# Mutating a minibinder against ribonuclease H

The starting design is a 69-residue minibinder modelled against ribonuclease H from a Patescibacteria bacterium.

Target: MKNNIIAFTDGSSLGNPGLGGWGAVVVFGSDKVLEIGGREQKTTNNRMELTAAIEALRAMDDTRGDIEIRTDSQYVKNGITKWVYGWQQKDWKTATKESVWNRDLWEILVEEEKNRKRFGDVLWQYVAGHIGHAGNERADVIAVAFAKKGSETLFNGAVSDYKIDLSKKVNTKISAELLEKKARAKQKAYSYLSLVDGILKRHTVWAECEARVKNKKAKFRKTISMKDEKNILDEWGVSFEDQ

Starting design: MDDDAEIQSMIAISGGENLAVYVYPKGTYRIYIVKPDGKKVEVKYKDLPKRLKKFVESVAKRYNLKIVD

This is the structural model for those sequences.
Amino acid sequence: MKNNIIAFTDGSSLGNPGLGGWGAVVVFGSDKVLEIGGREQKTTNNRMELTAAIEALRAMDDTRGDIEIRTDSQYVKNGITKWVYGWQQKDWKTATKESVWNRDLWEILVEEEKNRKRFGDVLWQYVAGHIGHAGNERADVIAVAFAKKGSETLFNGAVSDYKIDLSKKVNTKISAELLEKKARAKQKAYSYLSLVDGILKRHTVWAECEARVKNKKAKFRKTISMKDEKNILDEWGVSFEDQ
Amino acid sequence: MDDDAEIQSMIAISGGENLAVYVYPKGTYRIYIVKPDGKKVEVKYKDLPKRLKKFVESVAKRYNLKIVD
Repeated sequence: MKNNIIAFTDGSSLGNPGLGGWGAVVVFGSDKVLEIGGREQKTTNNRMELTAAIEALRAMDDTRGDIEIRTDSQYVKNGITKWVYGWQQKDWKTATKESVWNRDLWEILVEEEKNRKRFGDVLWQYVAGHIGHAGNERADVIAVAFAKKGSETLFNGAVSDYKIDLSKKVNTKISAELLEKKARAKQKAYSYLSLVDGILKRHTVWAECEARVKNKKAKFRKTISMKDEKNILDEWGVSFEDQ
Repeated sequence: MDDDAEIQSMIAISGGENLAVYVYPKGTYRIYIVKPDGKKVEVKYKDLPKRLKKFVESVAKRYNLKIVD
């Protein structure tokens, strides 16, 4: 029977750039749990997600076994499993000849994955948000705590002593809705929409949207793309043309 | 002093204690054992067990630091 290592990783940022944190929970089969985390004063969410993955891999050292990295970052998942091949062939340039962002961390992550493959297979798993995945929920707590407070109590010990039940699942109906909300919260805003007294407004800054809706019966949403904005407006039954 | 660190990386040791690497402007760093109550005790790289040395080395590689004792 293979000795599987599972790592749950998460990154968080209070601005873009801004204070950020990262966290990881590394589970060595049924034996041990190791927590790691950190903070950076001026960083981005994507850099913290990459850092969490890098440090999770390094924490496994030369321990033999197949590994599974569970991340709620499509950026990390798609980059390491799809995009990095093309980037390396094009000397880390995009199709428009611009330098790939976070190349420094990507080069480290690629090297760490290659080194890990000497000790077992590597599987990257995307987890849409982290609700219902106790390990990713804990990694999020670590990341947020480091971003906000610069510290968190970290565990290293036997699985039997770990207070978080890593096998536990939550009701998928409620969890799916919360997972979508969490996943959207990690993505950059395309816009913020507010609807107050039937009057629709688009904002580029959260503070403006917040000020408009504060202490009112209003609808408001962050959007993550032009298509997402249109879908939300359809959901609300409004459009800018009807204003 | 710790508010001056640009980067903090921590790995659990045991009993609620963490090994912490604090990286400052100009690439200097300090290593601490952080107690559960938040108190810090500075330690040297050479005095760390192998696993904790490897964590310091990981931070150093990630931030291009030179490890010294």

The binder's first strand pairs with the target's strand from Glu35 to Arg39, while its helix lies near the target's Glu55, Arg58 and Asp61. All structures and binding effects here are computed, not measured.

Every mutation is in the binder. Each variant is compared with the reference, the best design so far, initially the starting design.

## Variant 1

Are alanine in place of Ile11 and valine in place of Ile13 likely to strengthen binding?

No, they probably weaken it, and neither is kept. Ile11 rests against the target's Leu34 and Ile36, whereas alanine only grazes the surface. Valine preserves the backbone hydrogen bond to the target's Asn156, so lost hydrophobic contact at position 11 seems the likelier cause.

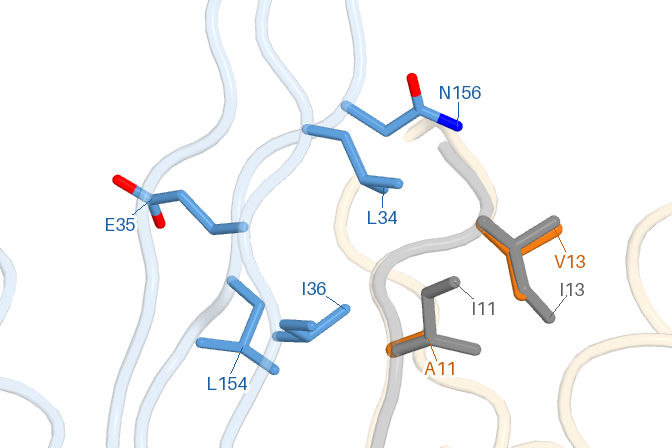
Ala11 and Val13 near the target's Leu34, Ile36 and Asn156, with old side chains gray, new ones orange and target residues blue. In every panel, a dashed line is a polar contact in that particular model; a bond that most other predictions lack is treated as absent in the text.

## Variant 2

With aspartate in place of Lys26 and lysine in place of Arg30, is predicted binding tighter, looser or the same?

About the same, so the reference stays. Neither position has a lasting target contact before or after. The binder's Lys61 loses its salt bridge to the target's Glu111, apparently at little cost.

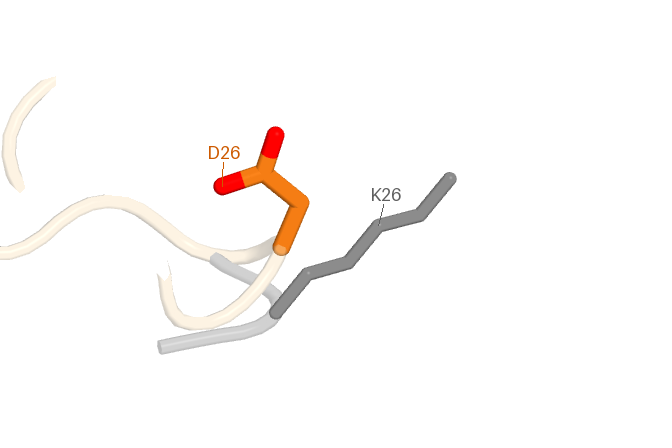
Aspartate in place of Lys26, with no target residue close enough to draw.

## Variant 3

What would you expect from phenylalanine in place of Lys61 and lysine in place of Tyr63?

Probably little change in binding, and the reference stands. Position 61 trades salt bridges with the target's Glu111 and Glu112 for packing against its Arg58 and Ile108. Position 63 makes the opposite trade, swapping packing and a hydrogen bond with the target's Glu40 for a salt bridge. Gains and losses may cancel.

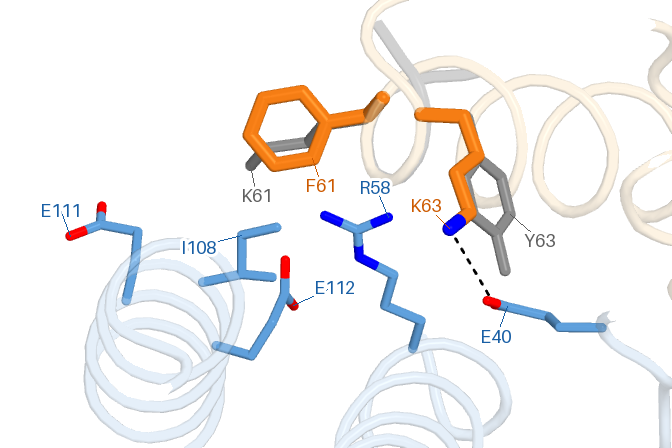
Phe61 and Lys63 with the target's Glu40, Arg58, Ile108, Glu111 and Glu112.

## Variant 4

Are valine in place of Ile11 and arginine in place of Tyr63 bad news for binding?

Yes, the prediction is worse, and both are dropped. The binder adopts a different pose, with Val11 against the target's Trp22 instead of its Leu34 and Ile36. Arg63 scarcely reaches the target's Glu40. Either mutation could cause the shift.

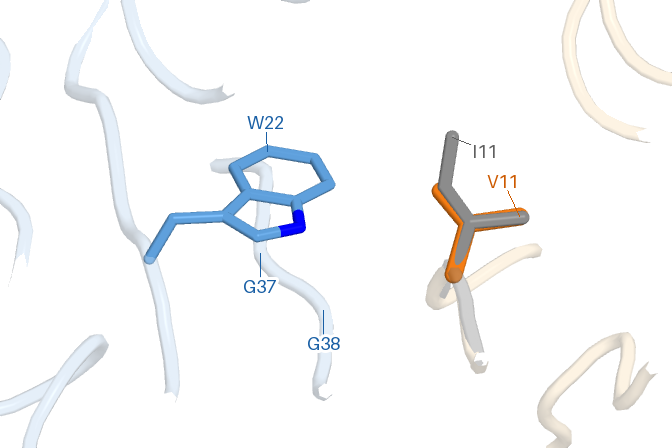
Valine in place of Ile11 near the target's Trp22, Gly37 and Gly38, with the old binder laid onto the new pose.

## Variant 5

Is complex formation favoured or disfavoured by glycine in place of Ser14, lysine in place of Glu57 and glutamate in place of Tyr63?

Disfavoured, the model predicts, so the reference holds. Glu63 puts a negative charge beside the target's Glu40, probably repelling a group that tyrosine hydrogen-bonds to. Positions 14 and 57 have little contact to lose, but the binder's Ile13 gives up its backbone bond to the target's Asn156.

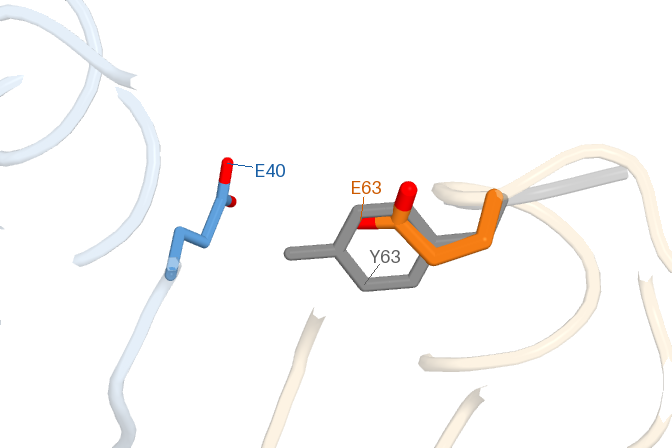
Glutamate in place of Tyr63 beside the target's Glu40.

## Variant 6

Are leucine in place of Ala12, phenylalanine in place of Lys54 and lysine in place of Glu57 likely to strengthen binding?

No, they probably weaken it greatly, and all are discarded. The model finds no reliable placement for the binder. Ala12 sits against the target's Leu154, Phe155 and Asn156, where leucine may not fit. Phenylalanine also cannot reproduce Lys54's salt bridge to the target's Asp61.

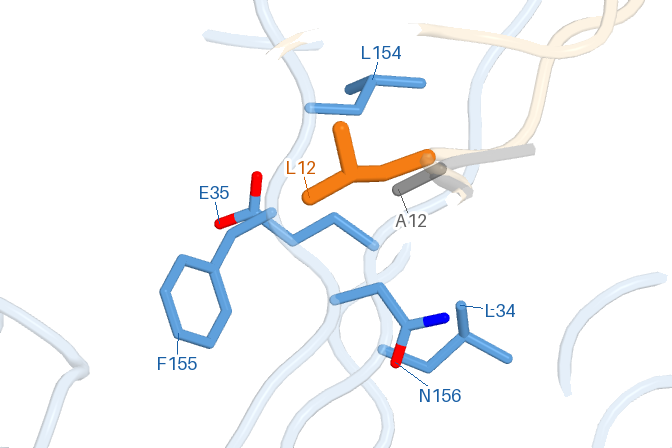
Leucine in place of Ala12, laid onto the earlier pose, near the target's Glu35, Leu154, Phe155 and Asn156.

## Variant 7

What is the predicted verdict on alanine in place of Ser9, glycine in place of Ser14 and arginine in place of Glu57?

Looser binding, leaving the reference unchanged. All three positions are marginal to the interface, so their own contacts explain little. As in variant 5, Ile13 loses its backbone bond to the target's Asn156, perhaps because the neighbouring glycine loosens the strand.

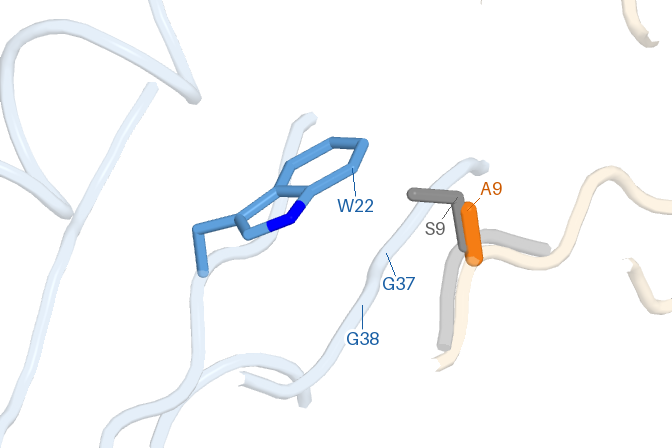
Alanine in place of Ser9 near the target's Trp22, Gly37 and Gly38.

## Variant 8

What should leucine in place of Ala12, arginine in place of Ile13 and lysine in place of Ser58 do to binding?

Probably weaken it severely, so none is kept. No dependable pose emerges. Leu12 is shared with variant 6, which points to crowding there, though removing Ser58's hydrogen bonds to the target's Glu55 and Arg58 could contribute.

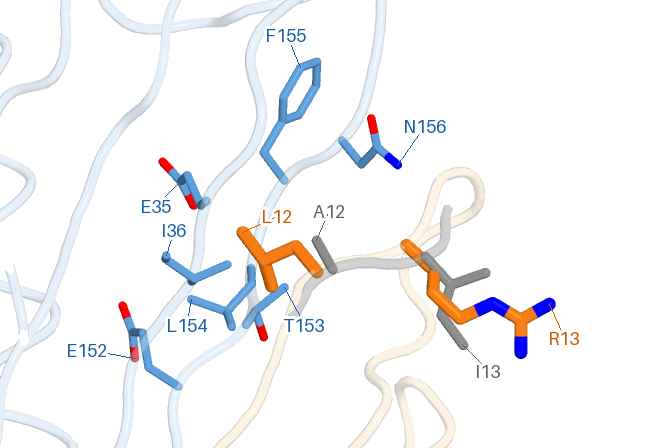
Leu12 and Arg13, laid onto the earlier pose, near the target's Glu35, Leu154, Phe155 and Asn156.

## Variant 9

Do proline in place of Ser9 and arginine in place of Lys61 spell trouble for binding?

Yes, weaker binding is predicted, and the reference remains. Arg61 stays near the like-charged Arg58 of the target but misses its Glu111 and Glu112. The binder's Ser58, Arg62 and Tyr63 also lose packing. Pro9, like serine, hardly meets the target, but may strain the strand.

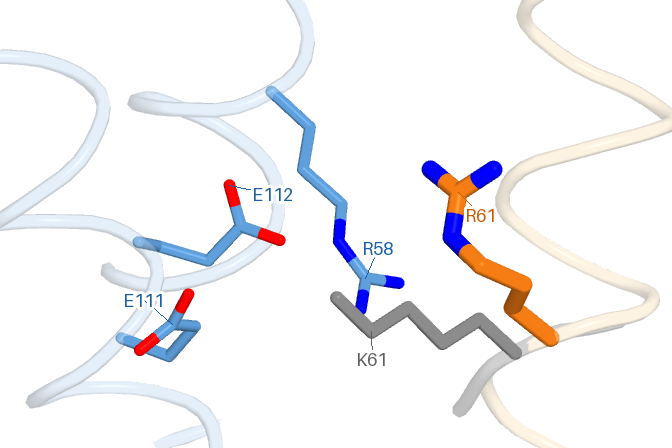
Arginine in place of Lys61 with the target's Arg58, Glu111 and Glu112.

## Variant 10

Do asparagine in place of Lys54 and proline in place of Lys61 favour or disfavour the complex?

They are predicted to disfavour it strongly and are dropped. Uncharged Asn54 only brushes the target's Asp61, and Pro61 makes no lasting contact, so both positions lose their salt bridges. Proline probably distorts the helix too, as the binder's Ser58 and Arg62 also lose contacts.

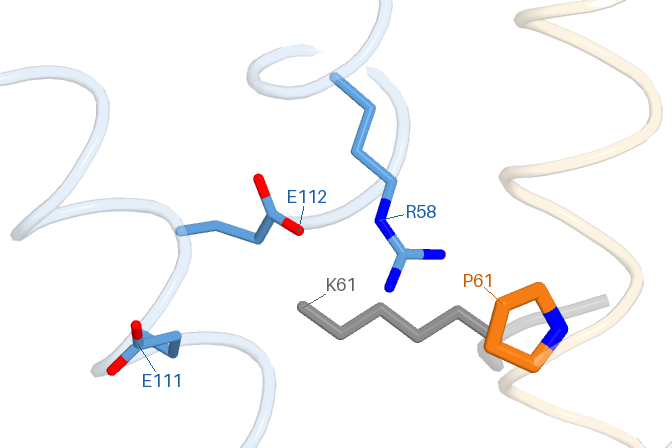
Proline in place of Lys61 with the target's Arg58, Glu111 and Glu112.

## Variant 11

Are tryptophan in place of Lys61 and asparagine in place of Tyr63 likely to tighten binding?

No, they probably loosen it, so the reference stays. Trp61 lies against the target's Arg58 and Ile108, as phenylalanine does in variant 3. Asn63, however, loses hold of the target's Glu40, making it the likelier cause.

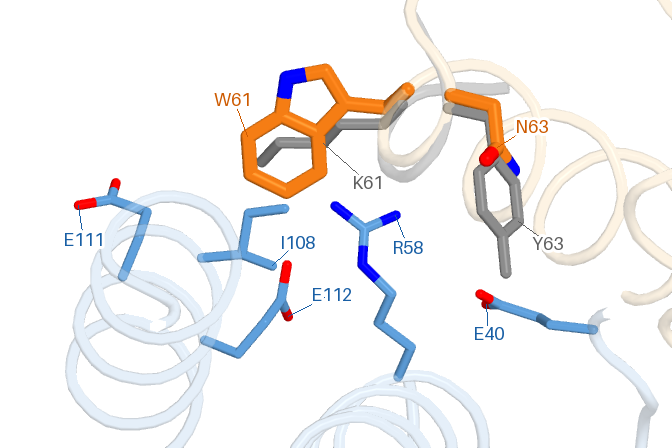
Trp61 and Asn63 with the target's Glu40, Arg58, Ile108, Glu111 and Glu112.

## Variant 12

With glycine in place of Ala12 and leucine in place of Ile13, is predicted binding tighter, looser or the same?

Tighter, and this becomes the reference. Gly12 gives up alanine's packing but keeps the backbone bonds to the target's Glu35 and Asn156. Leu13 makes only glancing contact, without isoleucine's backbone bond. The binder's Asn18 now hydrogen-bonds to the backbone of the target's Leu154. Removing a side chain may let the chains settle together, though neither mutation is tested alone.

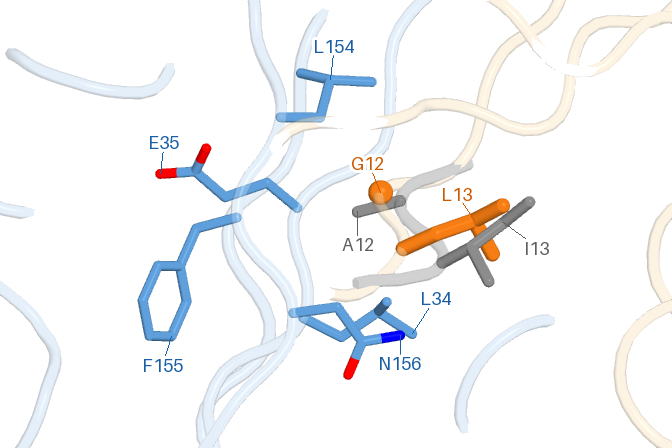
Gly12 and Leu13 near the target's Glu35, Leu154, Phe155 and Asn156.

## Variant 13

What would you expect from alanine in place of Leu13, threonine in place of Lys54 and proline in place of Ser58?

Probably much weaker binding, so none is carried forward. Thr54 loses the salt bridge to the target's Asp61. Pro58 still touches the target's Arg58, but loses serine's hydrogen bonds to that residue and to Glu55, and may kink the helix. Position 13 has little contact either way.

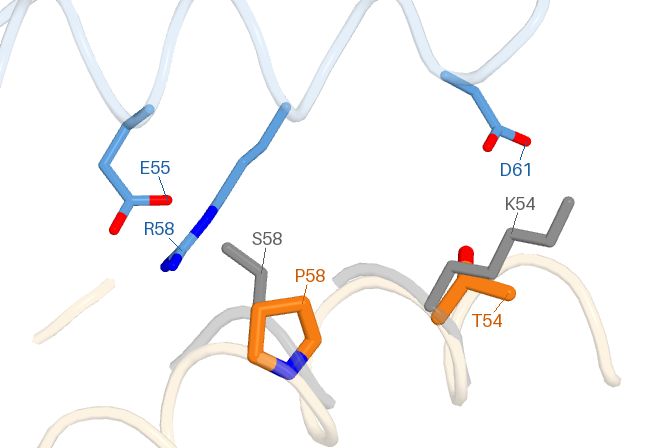
Pro58 and Thr54 with the target's Glu55, Arg58 and Asp61.

## Variant 14

Are tyrosine in place of Met10 and tryptophan in place of Lys61 bad news for binding?

Neither good nor bad, by prediction, and the reference stands. Tyr10 keeps methionine's contacts with the target's Gly37 and Phe146 and adds a hydrogen bond to its Gly150 backbone. Trp61 replaces a like-charge encounter with packing on the target's Arg58 and Ile108. The contacts do not explain why no gain follows.

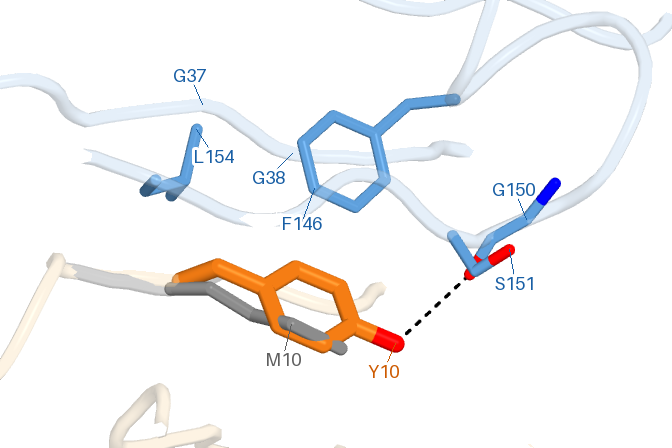
Tyrosine in place of Met10 near the target's Gly37, Phe146 and Gly150.

## Variant 15

Is complex formation favoured or disfavoured by glutamine in place of Glu6 and proline in place of Met10?

Heavily disfavoured in the model, which cannot place the binder with confidence, and both are dropped. Glu6 and Met10 pair through their backbones with the target's Gln41 and Gly37, respectively. Glutamine could still do so, but proline lacks a backbone amide hydrogen and probably breaks the pairing.

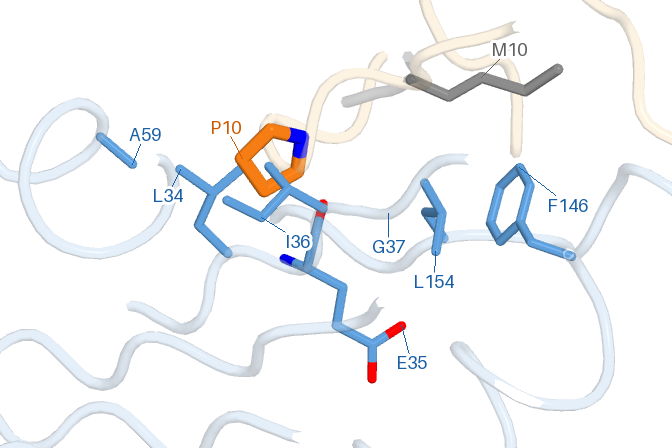
Proline in place of Met10, laid onto the earlier pose, near the target's Ile36, Gly37 and Phe146.

## Variant 16

Are asparagine in place of Glu17 and histidine in place of Asn18 likely to strengthen binding?

No, they probably weaken it greatly, so the reference holds. Asn18 rests on the target's Leu154 and hydrogen-bonds to its backbone. The bulkier histidine does neither, merely grazing the target's Glu152. Position 17 stays peripheral, so the loss probably lies with position 18.

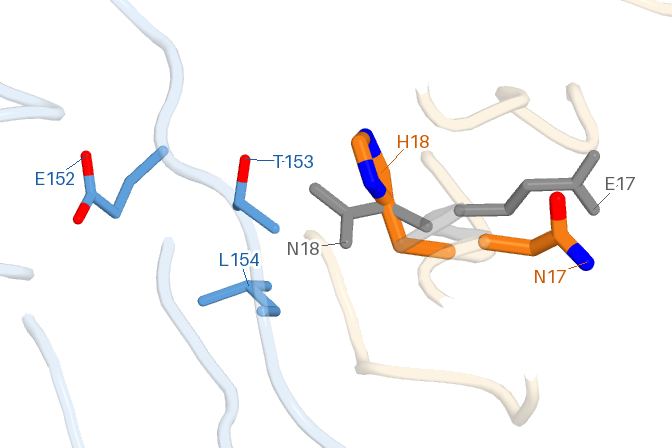
His18 and Asn17 near the target's Glu152, Thr153 and Leu154.

## Variant 17

What is the predicted verdict on isoleucine in place of Leu13 and phenylalanine in place of Tyr63?

Much the same binding, and the reference remains. Phe63 loses the hydrogen bond to the target's Glu40 but still lies against it, suggesting the hydroxyl is dispensable. Restoring Ile13, which scarcely meets the target, hints that Gly12 accounts for the gain in variant 12.

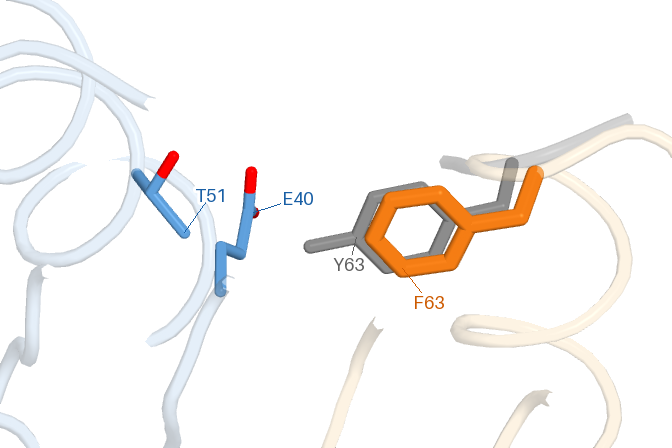
Phenylalanine in place of Tyr63 with the target's Glu40 and Thr51.

## Variant 18

What should aspartate in place of Glu6, valine in place of Ile7 and lysine in place of Met10 do to binding?

Probably strengthen it, and this becomes the reference. Asp6 and Val7 preserve contacts with the target's Gln41 and Glu40, respectively. Lys10 still pairs with the target's Gly37 and lies on its Phe146, while adding packing on Leu154 and hydrogen bonds to Ser151 and the Glu152 backbone. The binder's Gln8 also bonds to the target's Ser151, and Lys61 regains its bridge to the target's Glu111. Lysine's long, polar-tipped chain plausibly drives the gain, though it is not tested alone.

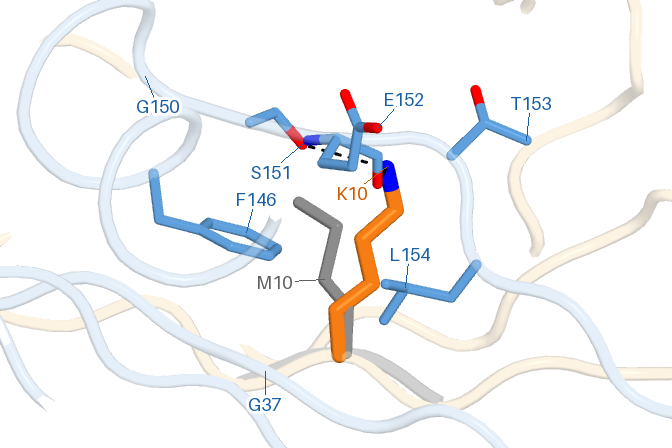
Lysine in place of Met10 with the target's Gly37, Phe146, Ser151, Glu152 and Leu154.

## What the target wants

Variant 18 is the best design overall, carrying Asp6, Val7, Lys10, Gly12 and Leu13. Its interface is confidently modelled, and its predicted binding is far better than the starting design's.

Final design: MDDDADVQSKIGLSGGENLAVYVYPKGTYRIYIVKPDGKKVEVKYKDLPKRLKKFVESVAKRYNLKIVD

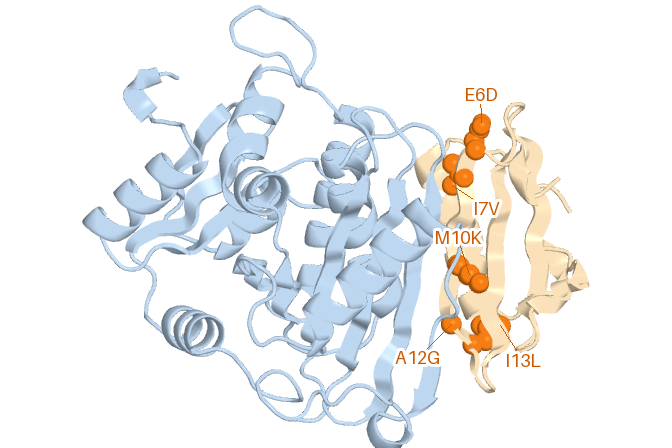
The final complex, with the target pale blue, the binder pale orange and side chains that differ from the start as orange spheres.

The predictions favour a binder strand whose positions 6, 8, 10 and 12 pair with the target's Gln41, Arg39, Gly37 and Glu35. Position 10 suits a long side chain that crosses the target's Phe146 and hydrogen-bonds to the loop beyond. Position 11 suits isoleucine against the target's Leu34 and Ile36, position 12 glycine, and position 18 asparagine beside the target's Leu154.

Around the binder's helix, they favour keeping Lys54 for the target's Asp61, Ser58 for its Glu55 and Arg58, and Arg62 for its Glu55. Position 63 needs to engage the target's Glu40, with an aromatic ring or possibly lysine, while position 61 tolerates lysine or an aromatic.

Although mutations are always tested in combination, the predictions argue against proline in the pairing strand or helix, a smaller side chain at 11, bulk at 12, glycine at 14, histidine at 18 and a negative charge at 63.